# Nanobody substitutions against a molybdopterin synthase sulfur carrier subunit

The target is the molybdopterin synthase sulfur carrier subunit from a Thermanaeromonas species.

Target sequence: MEVKVSTILDLAQFLGTSELTVSVPAKATVMNVLEAVRELTGRDVREKIIAPETGDLKSFIRVFVEGRDVRFLQGLATPVNPGDTVLILPPAAGG

Starting nanobody, numbered sequentially along the chain: QVQLQESGGGLVQAGGSLRLSCAASERVFSTFDMGWFRQAPGREREFLAQILGDTGATYYAESVKDRTTISRDNAKNTVYLEMNNLNADDTGIYFCAALDLSPSGPDPYKIYWGQGTQVTVSS

Computed backbone of the complex, before any changes:
């Protein structure tokens, strides 16, 4: 299934685009979407947004699935559906 | 601990507007995102709006985004929800929420909830 990934600022510069579409398996989660971004682009966005010690999102990183903050859902294990947009927001202003 | 207190609920006529306030017990806006949810009887809590702590950017549930505004006053440590064109489906308890952006301690996704304020829409 296809999922759109959208981002801005330093993450868009890191990925070389502000928007891309990835293919993920059925019953995929946000983590699977992030893995698909690395497979498509060769750029591992997880290094920028996930704290390696905990496996959780870093401070001031936000991830939205269809406009809903995953911290109000299941975090990185939040399921995605076909045609969903995953928005990844980096910290503001050099944060 | 963050304590949140909603106010501004009550009885509103269909087609009217509401303006809710949520006062926080501490200065938390730079490190917390603030949100509004609601819950009708027998239903799960429904996301309405979120305002980001560090940027002030706003995000809305699609079903209400055309008639809803979240805003804040950092000096008063208060977040607001304004909603227009109310109908009976807007009846419920409205909750303020604070989401800690600094994942520390045993619960890195800690959500602080207010006690809620009842909004009843009559026709």
């Amino acid at each position: 299934m296809e999922v759109k990934v959208s981002t801005i600022l330093d993450l868009a510069q890191f990925l070389g685009t502000s928007e891309l579409t990835v293919s993920v398996p059925a019953k995929a989660t946000v983590m699977n979407v992030l893995e698909a971004v690395r497979e498509l682009t060769g750029r591992d966005v997880r290094e920028k947004i996930i704290a390696p010690e905990t496996g959780d999102l870093k401070s001031f990183i936000r991830v939205f699935v269809e406009g809903r903050d995953v911290r109000f859902l299941q975090g990185l294990a939040t399921p995605v559906n076909p045609g969903d947009t995953v928005l990844i927001l980096p910290p503001a202003a050099g944060g | 601990q963050v304590q949140l207190q909603e106010s501004g609920g009550g009885l509103v006529q269909a087609g009217g507007s509401l303006r809710l306030s949520c006062a926080a017990s501490e200065r938390v806006f730079s490190t917390f995102d603030m949100g509004w949810f609601r819950q009708a009887p027998g239903r799960e809590r429904e996301f309405l709006a979120q305002i980001l702590g560090d940027t002030g950017a706003t995000y809305y549930a699609e079903s209400v985004k055309d008639r809803t505004t979240i805003s804040r006053d950092n000096a008063k440590n208060t977040v607001y929800l304004e909603m227009n064109n109310l109908n009976a489906d807007d009846t419920g308890i409205y909750f303020c929420a604070a989401l800690d952006l600094s994942p520390s301690g045993p619960d890195p996704y800690k959500i602080y909830w207010g006690q809620g304020t009842q909004v009843t829409v009559s026709s």

All structures and binding outcomes here are computed predictions, with no affinity measurements behind them.

## Mutant 1: L52A

In the starting nanobody, which served as the first template, CDR2 residue L52 packed against R62 on a target strand. Shortening it to alanine was predicted to weaken binding. No reliable pose emerged, perhaps because a methyl group cannot support the arginine's long side chain as leucine does.

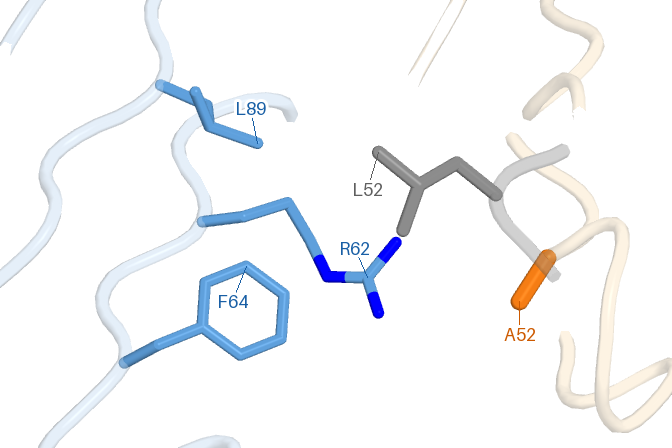
L52A near target R62, F64 and L89, with the old side chain gray, the new one orange and target residues blue. These views use one predicted model apiece and draw its polar contacts as dashes; some don't hold up in repeat predictions, and the text doesn't count them.

## Mutant 2: D33R

D33 in CDR1 formed a salt bridge with target R62, while also lying near the like-charged target D69. The charge reversal underperformed in silico and gave no trustworthy complex. Repulsion from R62 probably outweighed any attraction to D69.

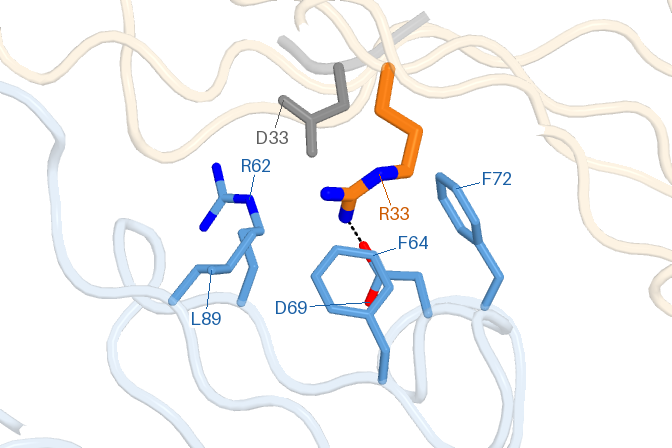
D33R with target R62, F64, D69 and F72.

## Mutant 3: L52Y and Y59I

Both substitutions fell in CDR2, where L52 touched target R62 and Y59 rested on the target's F64, L87 and L89. The pair ranked lower than the template. Its binding mode was uncertain, and crowding at 52 or loss of the ring at 59 could have been responsible.

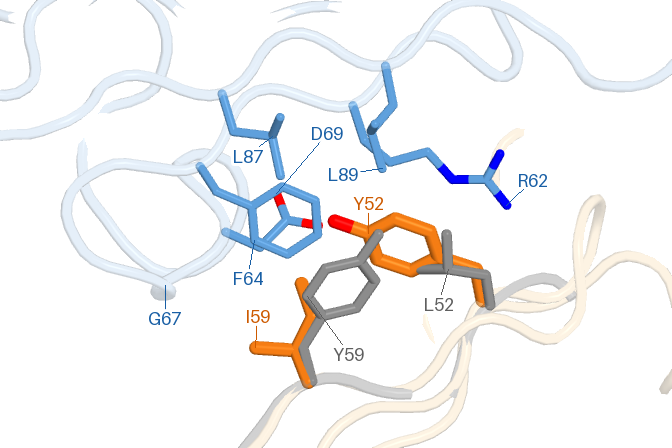
L52Y and Y59I superimposed on the template's pose, near target R62, F64, L87 and L89.

## Mutant 4: L52D and L101T

Besides L52's contact with target R62, this mutant changed CDR3 residue L101, which packed on target F60 and hydrogen-bonded through its backbone to target S59. The combination was expected to hurt, and it could not be placed confidently. Both replacements are shorter and more polar, so lost hydrophobic packing is a plausible cause.

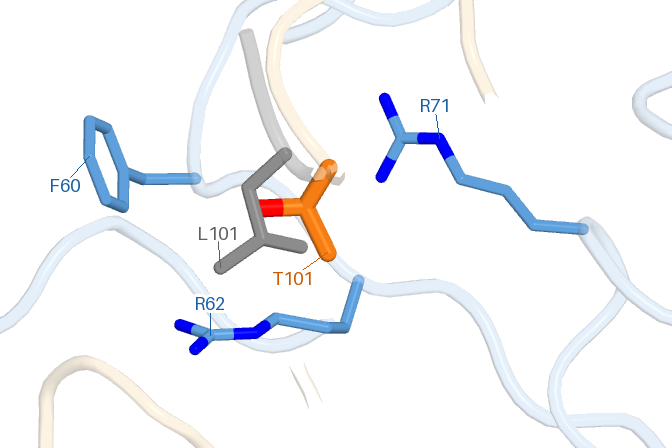
L101T superimposed on the template's pose, beside target F60, R62 and R71.

## Mutant 5: Y59F

This substitution removed only the hydroxyl from the CDR2 ring lying on target F64, L87 and L89. It was predicted to boost binding greatly, and the mutant became the template. F59 touched the same residues, so the contacts alone do not explain the gain. A hydroxyl may be costly to bury against such a nonpolar strand surface.

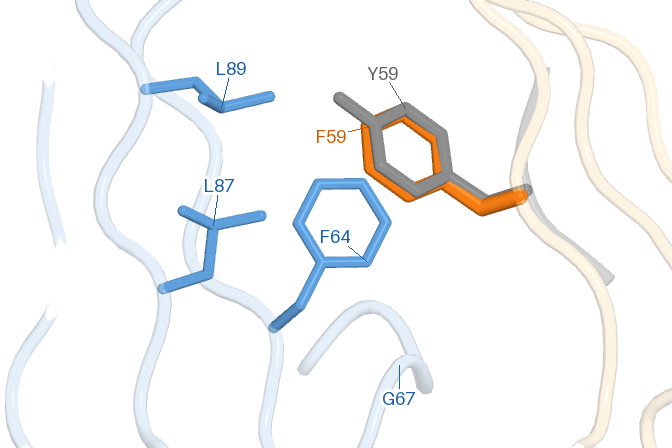
Y59F with target F64, G67, L87 and L89.

## Mutant 6: S102N and S104P

In CDR3, S102 lay against target F60, whereas S104 had no lasting contact with the target. Together the substitutions outperformed the template in silico, and both were carried forward. N102 still met F60, and P104 stayed clear of the target. Proline might have stiffened the loop, but neither change was tested alone.

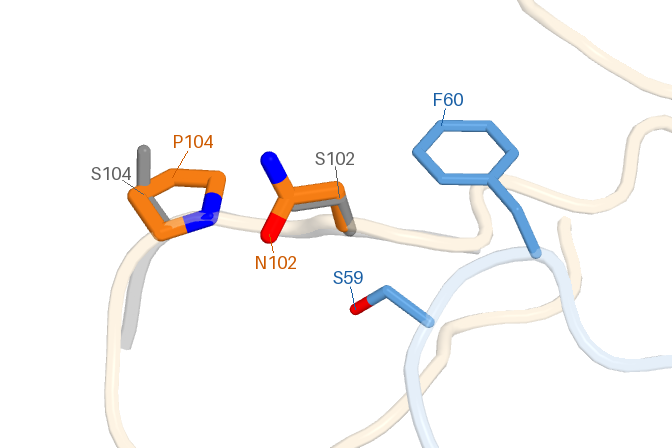
S102N and S104P near target S59 and F60.

## Mutant 7: T31W and Y109V

T31 in CDR1 only grazed target F60, and Y109 in CDR3 packed against R71 in a target helix. This mutant ranked far lower. W31 did pack on F60 and V109 still reached R71, leaving no obvious explanation in the contacts. Valine may be a poor stand-in for an aromatic ring beside arginine, or tryptophan may have disturbed CDR1.

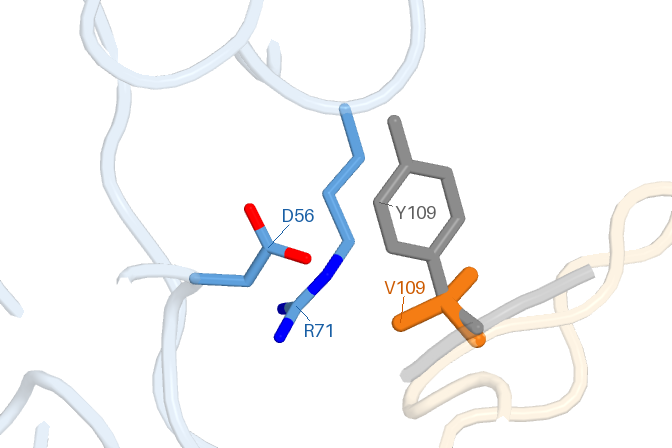
Y109V with target D56 and R71.

## Mutant 8: L52Y

Here tyrosine alone replaced the CDR2 leucine that leaned on target R62. Predicted binding weakened sharply, with no credible pose. Since alanine had also fared poorly, the position seemed to need a particular size and shape.

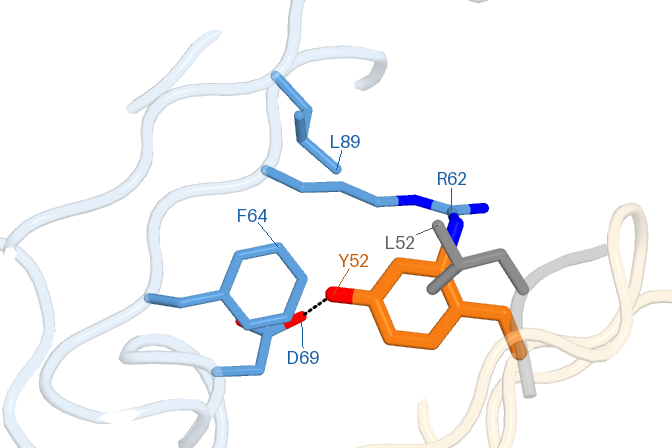
L52Y among target R62, F64, D69 and L89.

## Mutant 9: G53S and P108R

G53 in CDR2 made only marginal contact with target R62, while P108 in CDR3 sat against target loop residue D56. The pair was predicted to strengthen binding and became the new template.

S53 hydrogen-bonded to R62. R108 packed along target T54 and D56 and hydrogen-bonded to target S59, and the binder's L101 now reached R62 too. A long, positive side chain plausibly suits this polar loop with its aspartate, though either substitution could have supplied the gain.

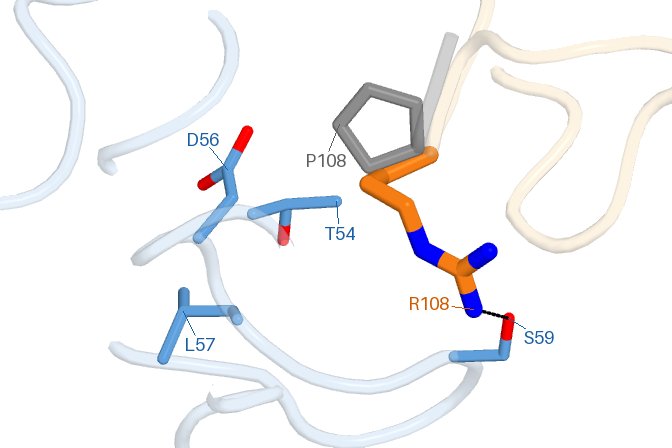
P108R with target T54, D56, L57 and S59.

## Mutant 10: S53G

This reversion removed the CDR2 serine that hydrogen-bonded to target R62, while keeping R108. It underperformed in silico. Glycine hardly reached R62, suggesting that the serine made its own contribution, through the hydrogen bond or by steadying the loop.

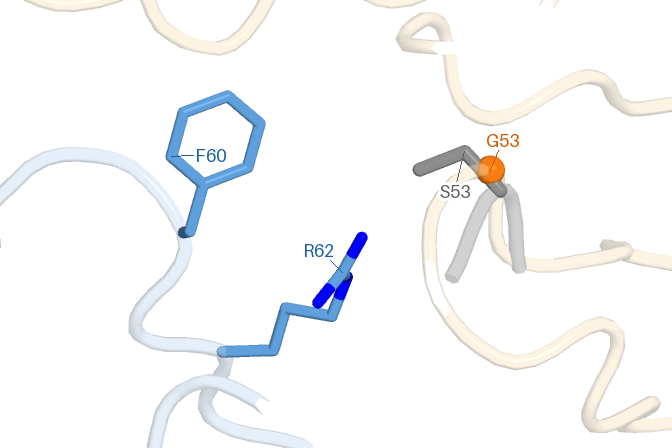
S53G beside target F60 and R62.

## Mutant 11: F59Y and N102S

In the template, F59 packed on target F64 and L87, and N102 lay against target S59 and F60 with a hydrogen bond to S59. Reverting both was predicted to diminish binding severely.

Y59 added contact with target L89 and the binder's Q50 met F64, but S102 kept only F60. Binder L101 also lost R62, and R108 lost D56. The restored hydroxyl fits the earlier result at 59, although a loosened CDR3 may have shared the blame.

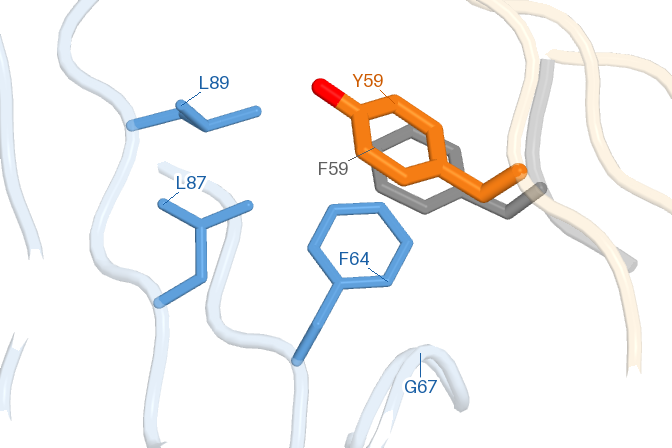
F59Y with target F64, G67, L87 and L89.

## Mutant 12: A97F

A97, at the base of CDR3, touched F72 on the target helix. Phenylalanine here was expected to hurt badly, and the model found no convincing complex. Binder F37, L99 and I111 already packed around F72, so there was probably no room for another ring.

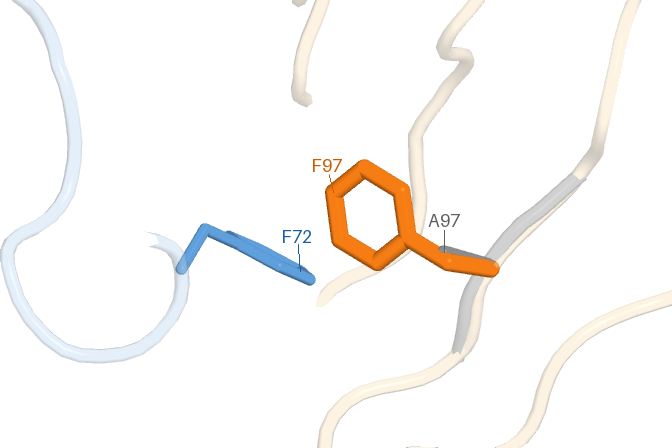
A97F superimposed on the template's pose, next to target F72.

## Mutant 13: L101I and R108K

L101 packed on target F60, R62 and R71, with its backbone bonded to target S59. R108 touched target T54 and D56 and also bonded to S59. These two conservative CDR3 substitutions ranked lower.

I101 lost R62 but kept the rest, and K108 retained only T54. Preserving hydrophobicity and charge was apparently insufficient, and leucine's shape, arginine's broad hydrogen-bonding tip or both may have mattered.

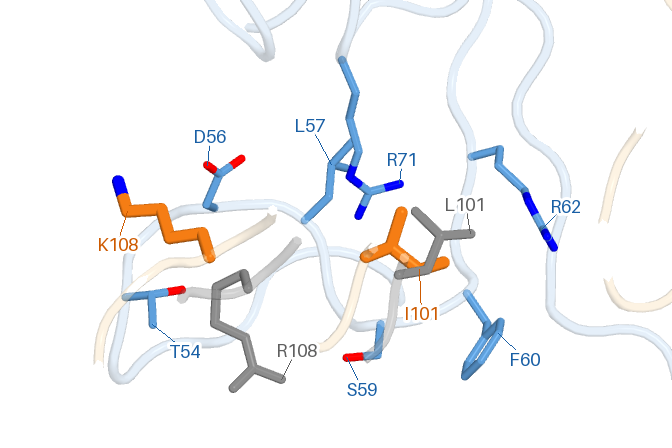
L101I and R108K with target T54, D56, S59, F60, R62 and R71.

## Mutant 14: F59Y and R108P

These reversions replaced F59, which lay on target F64 and L87, and R108, which engaged target T54, D56 and S59. The mutant underperformed by a wide margin in silico. Y59 again picked up L89 and binder Q50 touched F64, while P108 kept only D56. The returning hydroxyl and the lost hydrogen bond to S59 could each have contributed.

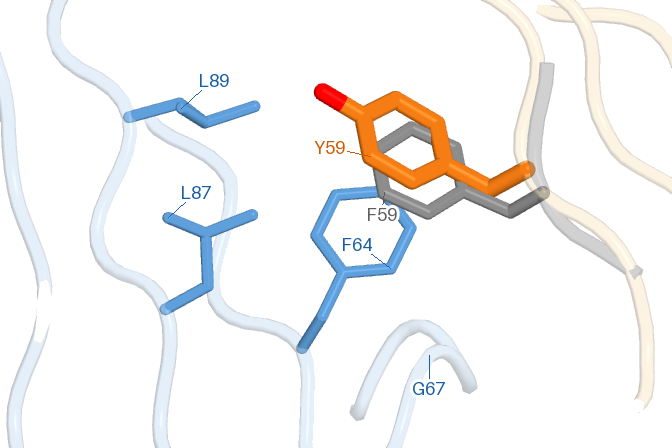
F59Y shown against target F64, G67, L87 and L89.

## Mutant 15: D33G and L101P

D33 supplied a salt bridge to target R62, and L101 combined packing on target F60, R62 and R71 with a backbone bond to target S59. Replacing both was predicted to weaken binding drastically, and no dependable pose remained. Glycine removes the charge, while proline lacks a backbone NH and restricts the loop, so either could have undone the fit.

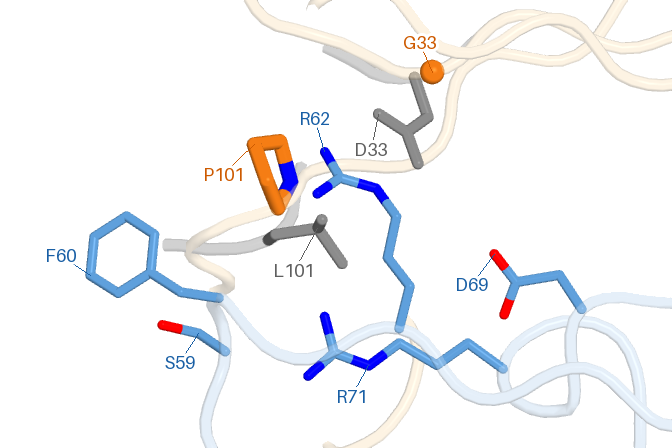
D33G and L101P near target S59, F60, R62, D69 and R71.

## Mutant 16: L52F

Phenylalanine took the place of the leucine against target R62, adding a ring without tyrosine's hydroxyl. The mutant ranked much lower.

F52 reached target F64 and L89 as well as R62, and binder D54 and F59 gained target F60 and G67, respectively. However, S53 lost its hydrogen bond to R62, and D54 lost its packing on target A92 and its bond to that residue's backbone. The ring seems to have displaced CDR2, trading well-placed polar bonds for extra packing.

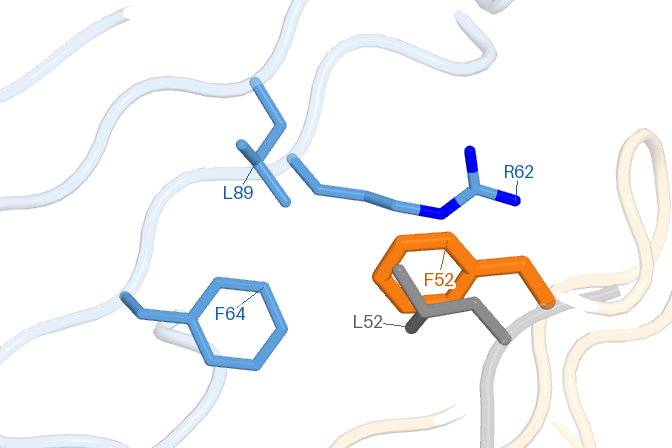
L52F with target R62, F64 and L89.

## Mutant 17: F59D

This put an acid in place of the CDR2 ring covering target F64 and L87. It was predicted to diminish binding greatly and yielded no reliable pose. If this hydrophobic patch disfavors even a hydroxyl, a short, charged side chain should suit it poorly too.

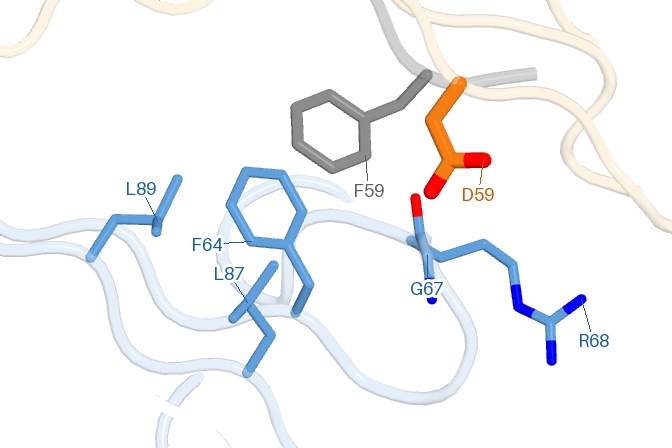
F59D near target F64, G67, R68, L87 and L89.

## Mutant 18: L52G and S53K

Both of these CDR2 residues engaged target R62, L52 by packing and S53 by a hydrogen bond. The substitutions were expected to hurt considerably, and the binding mode was left unresolved. Glycine offers no side chain to pack and lysine would bring positive charge near the arginine, but their effects could not be separated.

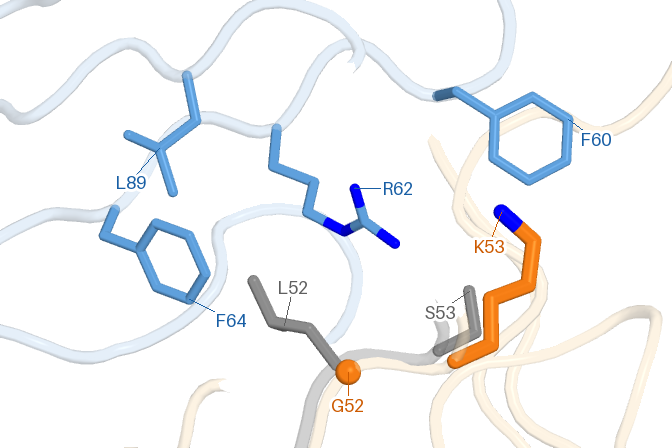
L52G and S53K superimposed on the template's pose, near target F60, R62, F64 and L89.

## Mutant 19: L101E and Y109H

Both CDR3 residues packed on target R71, with L101 also contacting target S59, F60 and R62. The pair fell far below the template in silico.

E101 kept its packing on F60, bonded to that residue's backbone and formed a salt bridge with R71, as did binder D33. Yet E101 lost S59 and R62, H109 scarcely touched R71, and binder N102 lost F60. The new charge pairs apparently did not compensate for the lost packing.

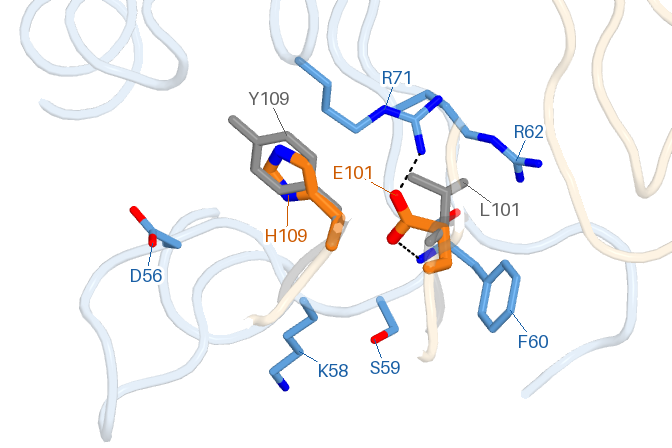
L101E and Y109H with target D56, S59, F60, R62 and R71.

## The best design and what the target wants

Mutant 9 was the best overall, carrying G53S, Y59F, S102N, S104P and P108R. It ranked far above the starting nanobody and had a confidently predicted interface.

Final sequence: QVQLQESGGGLVQAGGSLRLSCAASERVFSTFDMGWFRQAPGREREFLAQILSDTGATFYAESVKDRTTISRDNAKNTVYLEMNNLNADDTGIYFCAALDLNPPGPDRYKIYWGQGTQVTVSS

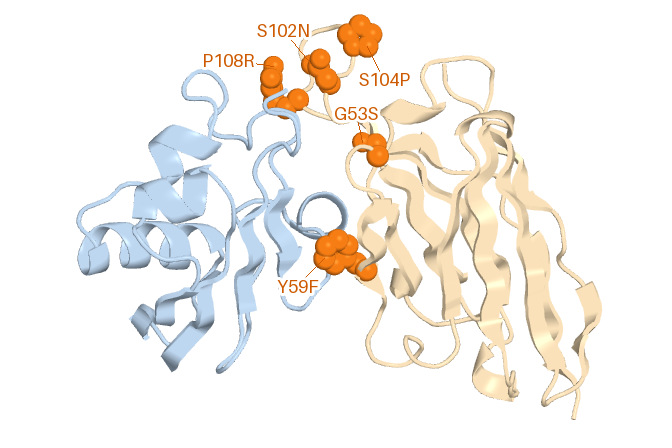
The final complex, with the target pale blue, the binder pale orange and side chains that differ from the start as orange spheres.

Around target R62, the predictions favor acidic binder residues D33 and D54, a small hydrogen-bonding S53, and leucine at 52. Every smaller or aromatic replacement for L52 ranked lower, alone or in combination, as did reversing the charge at 33. Against the target's hydrophobic F64 and L87, they favor phenylalanine at binder position 59, with no hydroxyl or charge.

In CDR3, the favored design has L101 spanning target F60, R62 and R71, N102 and R108 hydrogen-bonding to target S59, and aromatic Y109 on R71. These positions and P104 were only changed in pairs, so their individual roles are less certain.

Target F72 sits among binder F37, A97, L99, I111 and W113, where the predictions favor keeping 97 small. Binder F47 on target R68 and Q50 on target D69 complete the interface, though neither was varied. Overall, the predictions argue against adding bulk or new charge pairs at the expense of existing packing and hydrogen bonds.